The target is a bacterial reactive intermediate/imine deaminase, and the binder is a nanobody (VHH) of 123 residues.

Target sequence: MEEKHAFQTDKAAITGGPYSQAIIHNGLIYTSGQGAIDPKTNQISLGTIEEESKLAMENLRIILEEAGSSLDKVLKVTVYLIDMREYGRFNEVYKKFFEKNPPARTCVQAAKLPFGARVEIDVIACV

Starting nanobody: EVQLVESGGGLVQPGRSLTLSCAASGFTFSSYVMGWYRQAPGKQRELVAAIWNRLTMYADSVKGRFTISRDNAKNSIYLQMNSLRPEDTALYYCAKIASIYITAFDVDEYNYWGQGTQVTVSS

Predicted starting complex, target first:
């Protein structure tokens, strides 16, 4: 199937703007950036880098699983941190979500993130 | 021209509830983050709650007590304030928030503001 199509699940954080939660095309799923939004309430839940990273990863996992994918099928992760001094603490949370053959990753410091979040993450995965 | 008109403030006893309303005009309402800020005497204006689509954010001091909502058909936002405390006494402002890429807890110089509605919580 060569047409792209939008994917959305109410079990993960909704989008607030003019973009899709994820796009599926040619056996790949491309997620929007995920952050510290409680998927049950859609409340922005800022906190420590550990708390925000866990929420971001949980939203990613839900989106992937609802689309028929999984974290095991992730090819590329892009991480935006507001403060690179928190890189090690971020990694301690992140590594719990990937056991073997972890995906390729880029991590950079951003000047600002939406709503003052500490972290935002997007992924590309096989479906 | 952007217009934001707040209403619903008043004098209430601690533990009671109020609902604030803000009617907006002069812009594409559904495209913007809207919010409620408050300013107590001698203090800086601070974010109380913000809403974009169905995404919400609350100041820690009001979580669980206040609820922001929006009705795009009426170009309006609301703030349901339950279990009011004397510390909630302030002038409450409706805001059109200029950018989602700013820290929602800081006042942005590009925000548009209403005139404010006074909430006084006193025995």
């Amino acid at each position: 199937m060569e047409e792209k199509h939008a994917f959305q699940t109410d079990k993960a954080a909704i989008t607030g703007g003019p973009y899709s939660q994820a796009i599926i095309h040619n056996g790949l799923i491309y997620t929007s950036g995920q952050g510290a939004i409680d998927p049950k309430t859609n409340q922005i839940s800022l906190g420590t880098i550990e708390e925000e990273s866990k929420l971001a990863m949980e939203n990613l996992r839900i989106i992937l699983e609802e689309a028929g994918s999984s974290l095991d099928k992730v090819l590329k992760v892009t991480v935006y941190l507001i403060d690179m001094r928190e890189y090690g603490r971020f990694n301690e949370v992140y590594k719990k979500f990937f056991e073997k053959n972890p995906p390729a990753r880029t991590c950079v410091q951003a000047a600002k993130l939406p709503f003052g979040a500490r972290v935002e993450i997007d992924v590309i995965a096989c479906v | 021209e952007v217009q934001l008109v707040e209403s619903g403030g008043g004098l209430v006893q601690p533990g009671r509830s109020l609902t604030l309303s803000c009617a907006a005009s002069g812009f594409t309402f559904s495209s913007y983050v809207m919010g409620w800020y408050r300013q107590a005497p001698g203090k800086q204006r601070e974010l109380v709650a913000a809403i974009w689509n169905r995404l919400t954010m609350y100041a820690d001091s009001v979580k669980g007590r206040f609820t922001i909502s929006r009705d795009n058909a009426k170009n309006s936002i609301y703030l349901q304030m339950n279990s009011l405390r004397p510390e909630d006494t302030a002038l409450y402002y409706c805001a059109k928030i200029a950018s989602i890429y700013i820290t929602a807890f800081d006042v942005d110089e590009y925000n548009y503001w209403g005139q404010g509605t006074q909430v006084t919580v006193s025995s």

The site is made of target loops, around Ile14 to Tyr19, Ile37 to Leu46 and Lys112 to Gly116. Residues are numbered sequentially along each chain, not by an antibody scheme. All structures and outcomes described here are computed, not measured.

In the starting model, the nanobody's CDR2 supplies most of the interface. Trp52 lies against the target's Gly16, Gly17 and Phe115, and Trp52 and Asn53 hydrogen-bond to the target backbone at Gly16 and Thr15, respectively. Thr56 pairs its backbone with that of target Asn42 and Ile44, while Arg54, Leu55, Met57 and Tyr58 pack around it. In CDR3, Ile100 and Tyr101 meet the target's Phe115 and Pro114, respectively. Each trial edits the running best and is compared with it.

The first trial combines L55I and A98P, and the net result is improved predicted binding. Leu55 touches the target's Ile14, Gly16, Ile37 and Asn42, whereas Ile55 sits among the target isoleucines Ile14, Ile37 and Ile44. The binder's Trp52 also gains contact with target Tyr19. A β-branched side chain may fit this nonpolar cluster more closely. Position 98 makes no lasting contact as either residue, but proline could stiffen CDR3, so the credit cannot be assigned. Both edits are carried forward.

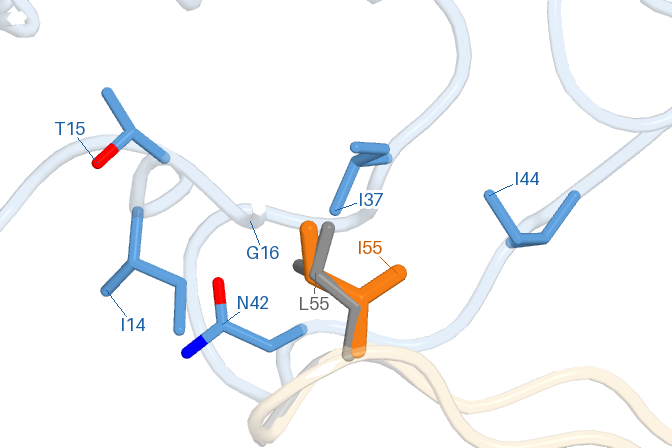
L55I, with the old side chain in gray, the new one in orange and target residues Ile14, Thr15, Gly16, Ile37, Asn42 and Ile44 in blue. Here and below, any dashes link polar atoms that lie close in one sampled model; the text counts only contacts that most of the models share.

The pair I100L and Y110D can be called a gain for modelled binding. Like the isoleucine before it, Leu100 rests on the target's Pro114 and Phe115 and shares a backbone hydrogen bond with Phe115. Binder position 110 has no stable contact before or after, while Tyr101 shifts from target Leu113 and Pro114 to Gly116. CDR3 may be better seated, although the contacts do not show which edit is responsible. Both join the running best.

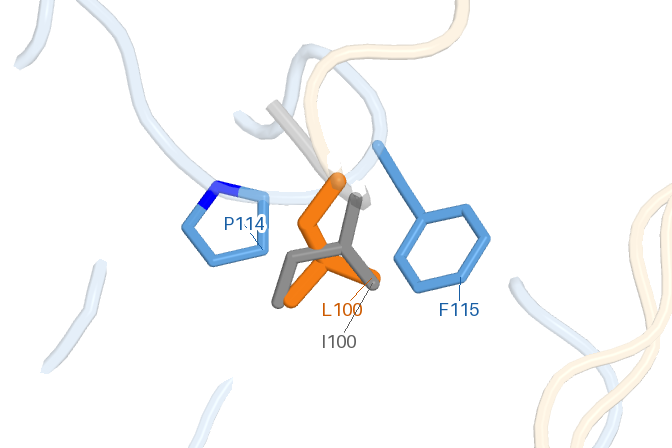
I100L beside the target's Pro114 and Phe115.

For I102N, the computed verdict is detrimental. Ile102 lies against the target's Phe115, but Asn102 finds no steady partner. The binder's Leu100 also loses its hydrogen bond to Phe115, and Tyr101 moves from target Gly116 back to Leu113 and Pro114. A polar amide is probably a poor substitute for hydrocarbon beside the phenylalanine, and an added contact between binder Met57 and target Leu46 does not compensate. Ile102 stays.

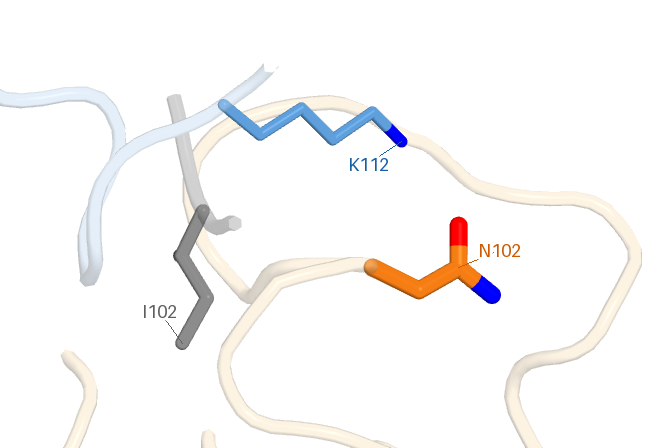
I102N near the target's Lys112, with the old binder laid onto the new pose.

The T103Y variant looks, in prediction, like a worse binder than the running best. Thr103 only grazes the target's Gly116. Tyr103 packs against it, but the binder's Tyr101 loses its own contact there. The new ring thus appears to displace a neighbour instead of enlarging the interface, and the edit is dropped.

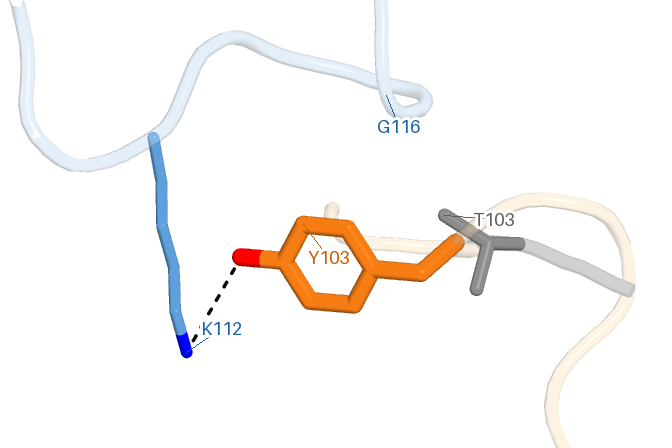
T103Y with the target's Lys112 and Gly116.

Upon Y101V, the complex is expected to form less readily. Tyr101 spans the target's Lys112 and Gly116, whereas valine touches only Lys112. The shorter side chain presumably cannot cover this stretch of loop as a broad, flat ring does. Tyrosine is retained.

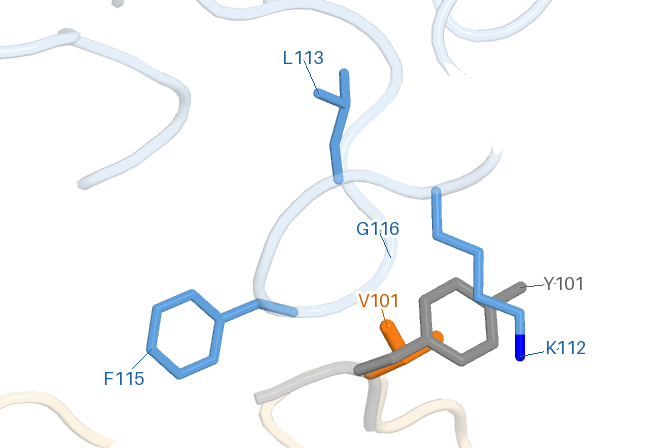
Y101V with the target's Lys112, Leu113, Phe115 and Gly116.

The outcome of L100D is poorer predicted binding. Aspartate keeps neither leucine's packing against the target's Pro114 and Phe115 nor its backbone hydrogen bond, and binder Tyr101 leaves target Gly116. Burying a carboxylate on a nonpolar surface is costly, which may explain why even a main-chain bond is lost after a side-chain edit. The running best is unchanged.

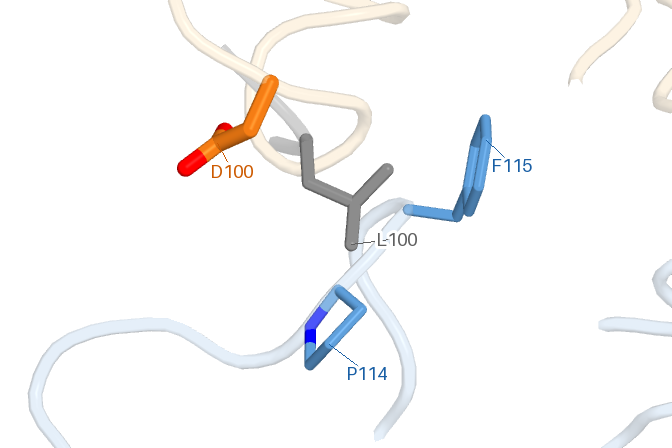
L100D with the target's Pro114 and Phe115.

Together, R54F and L100K count as a heavy loss for modelled binding. In the running best, Arg54 lies against the target's Ile14, and Leu100 against its Pro114 and Phe115. The variant cannot be placed reliably on the target, so its contacts are unknown. A charge at position 100 is a plausible cause, in line with L100D, but R54F may also contribute. Neither edit is kept.

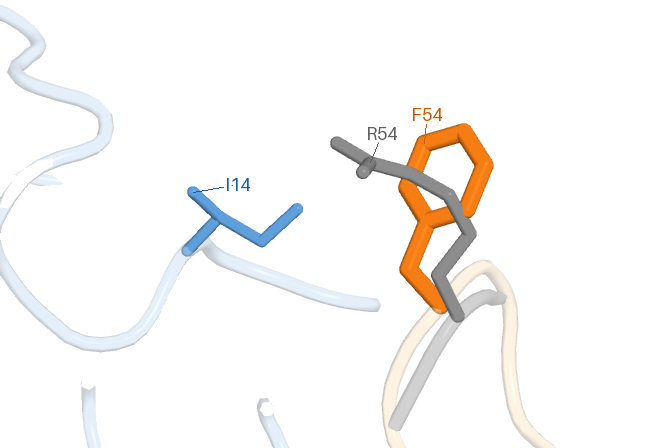
R54F with the target's Ile14.

The variant carrying I55R and L100V is computed to be strongly detrimental. It too yields no trustworthy bound arrangement. Arginine would bring a long, charged side chain to the target's Ile14, Ile37 and Ile44, where Ile55 sits, and valine would have less reach than leucine toward target Pro114 and Phe115. Either could disturb a nonpolar contact, and both are discarded.

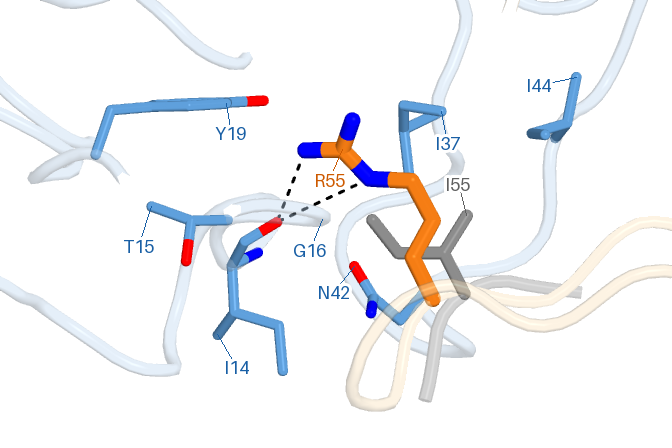
I55R with nearby target residues, including Ile14, Tyr19, Ile37 and Ile44.

With A104E, the design looks like a better predicted binder than the running best. Neither alanine nor glutamate at this CDR3 position holds a steady contact with the target, so the contacts do not explain the result. Longer-range electrostatics or an effect on loop shape are possibilities only. Glu104 is carried forward.

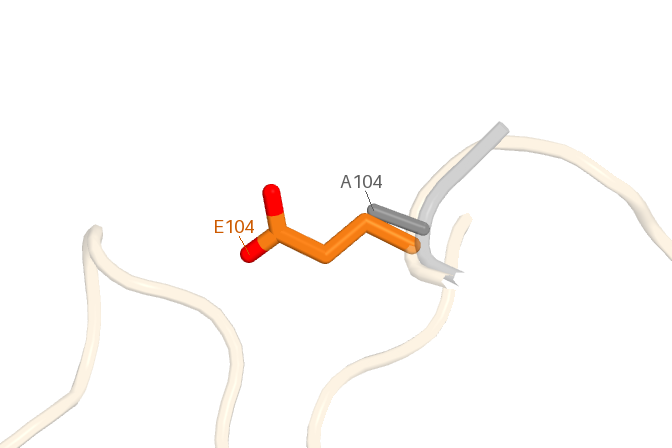
A104E, with no target residue close enough to be drawn.

After L100I and V107T, the complex is predicted to form less readily. Ile100 preserves the packing with the target's Pro114 and Phe115 and the hydrogen bond to Phe115, and binder position 107 has no lasting contact in either form. The contacts again offer no explanation. A preference for leucine would agree with the earlier I100L trial, but both comparisons include a second edit. The pair is set aside.

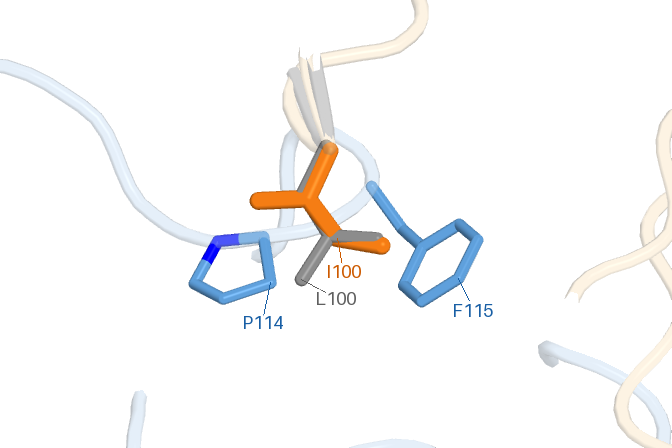
L100I beside the target's Pro114 and Phe115.

The net effect of I55L and T103D is much poorer modelled binding. Leu55 gives up the target's Ile44 and touches Asn42 and Phe115 instead, while Asp103 loses threonine's faint contact with target Phe115 and Gly116. Elsewhere in the binder, Trp52 parts from target Tyr19, and Met57 exchanges target Phe115 for Leu46. Altered CDR2 packing, an acid near a largely nonpolar loop, or both may be responsible. Neither edit is adopted.

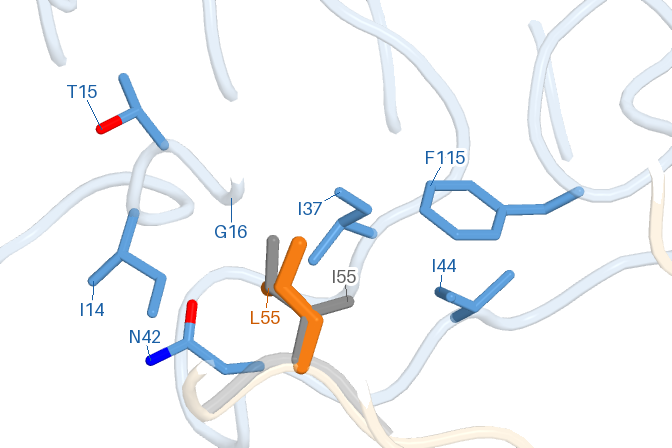
I55L among target residues including Ile14, Ile37, Asn42, Ile44 and Phe115.

I102L can be called a loss for predicted binding. Leucine contacts the target's Phe115 just as isoleucine does, so no missing partner accounts for the difference. Read alongside I102N, the result suggests that this position depends on side-chain shape as well as nonpolar character. Ile102 remains.

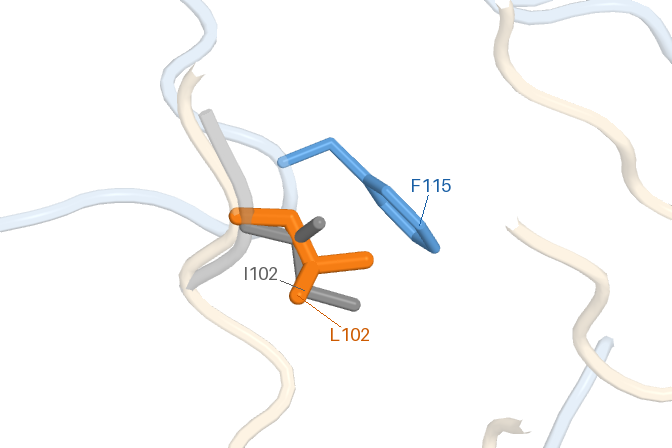
I102L beside the target's Phe115.

For I55L with T103W, the computed verdict is strongly detrimental. Trp103 does more than threonine at the interface, reaching the target's Leu46 and hydrogen-bonding to the backbone of Phe115, and binder Met57 also gains Leu46. However, Leu55 trades target Ile44 for Asn42, and binder Trp52 again loses target Tyr19. These repeated losses point toward leucine at position 55, although each occurrence comes with an edit at 103. Added contacts evidently do not ensure a better design, and both edits are dropped.

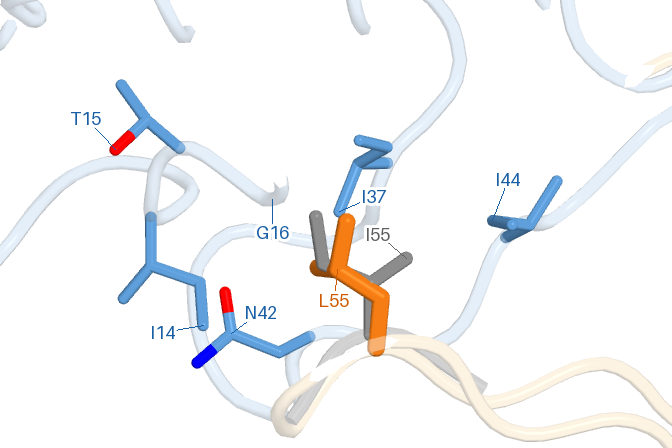
I55L with the target's Ile14, Thr15, Gly16, Ile37, Asn42 and Ile44.

The variant with L100I and I102P looks like a far worse binder than the running best in the model. Ile100 keeps the backbone hydrogen bond and the contact with target Pro114, but no longer packs against Phe115, and Pro102 loses that target residue too. The binder's Tyr101 moves from target Gly116 to Leu113, and Trp52 loses target Tyr19. Proline restricts the backbone and may reshape CDR3, though its share cannot be separated from that of L100I. The running best stands.

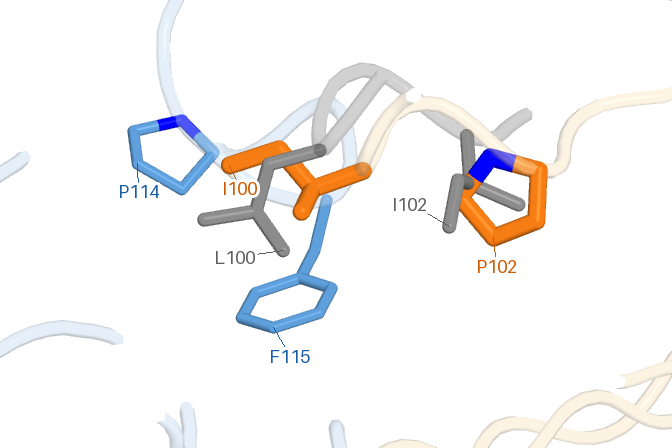
L100I and I102P with the target's Pro114 and Phe115.

Upon I55E and I102M, the complex is expected to form far less readily. No dependable pose emerges, so only the former contacts can guide interpretation. Glutamate would put a charge among the target's Ile14, Ile37 and Ile44, as arginine would with the opposite sign, and methionine would replace a branched side chain on target Phe115 with a flexible one. Neither edit is retained.

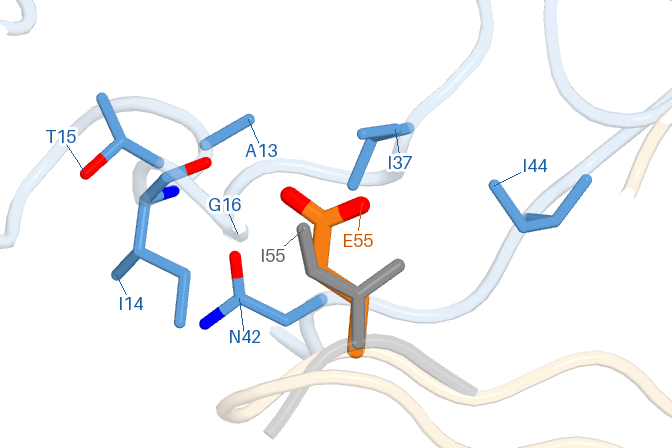
I55E, with the variant laid onto the earlier design's pose, near target residues including Ile14, Ile37, Asn42 and Ile44.

The best design overall carries L55I, A98P, I100L, A104E and Y110D. It is predicted to bind far better than the starting nanobody, and its interface is modelled with confidence.

Final nanobody: EVQLVESGGGLVQPGRSLTLSCAASGFTFSSYVMGWYRQAPGKQRELVAAIWNRITMYADSVKGRFTISRDNAKNSIYLQMNSLRPEDTALYYCAKIPSLYITEFDVDEDNYWGQGTQVTVSS

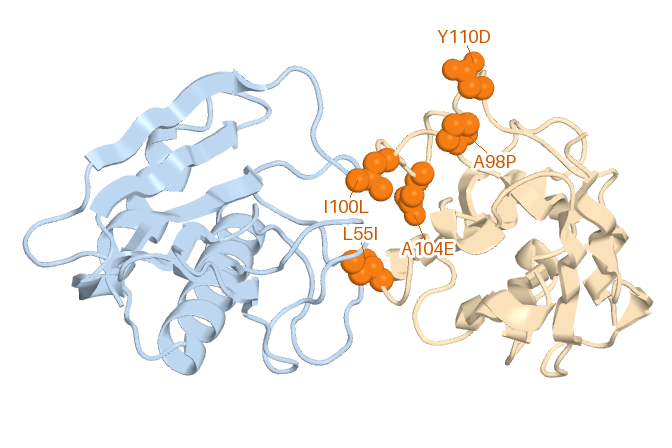
The whole final complex, with the target in pale blue, the binder in pale orange and the side chains that differ from the start as orange spheres.

Against this target, the predictions favor a binder that combines backbone hydrogen bonds with closely fitted nonpolar side chains. In CDR2, they favor isoleucine at 55, facing the target's Ile14, Ile37 and Ile44. Around it, the Trp52 ring covers target Gly16, Gly17, Tyr19 and Phe115, Asn53 and Thr56 bond to the target backbone, and Met57 bridges target Ile44 and Phe115, although none of these surrounding binder residues is tested by an edit. In CDR3, the preferred set is leucine at 100 on target Pro114 and Phe115, tyrosine at 101 across target Lys112 and Gly116, isoleucine at 102 on target Phe115, and the small threonine at 103.

Acidic residues are accommodated at binder positions 104 and 110, which make no steady contact. The designs that fare worse in prediction carry a charge at 55 or 100, a shorter side chain at 101, a replacement for isoleucine at 102, or a bulky or acidic residue at 103, though several of these edits appear only in pairs. Even an exchange between leucine and isoleucine should not be assumed neutral on this surface.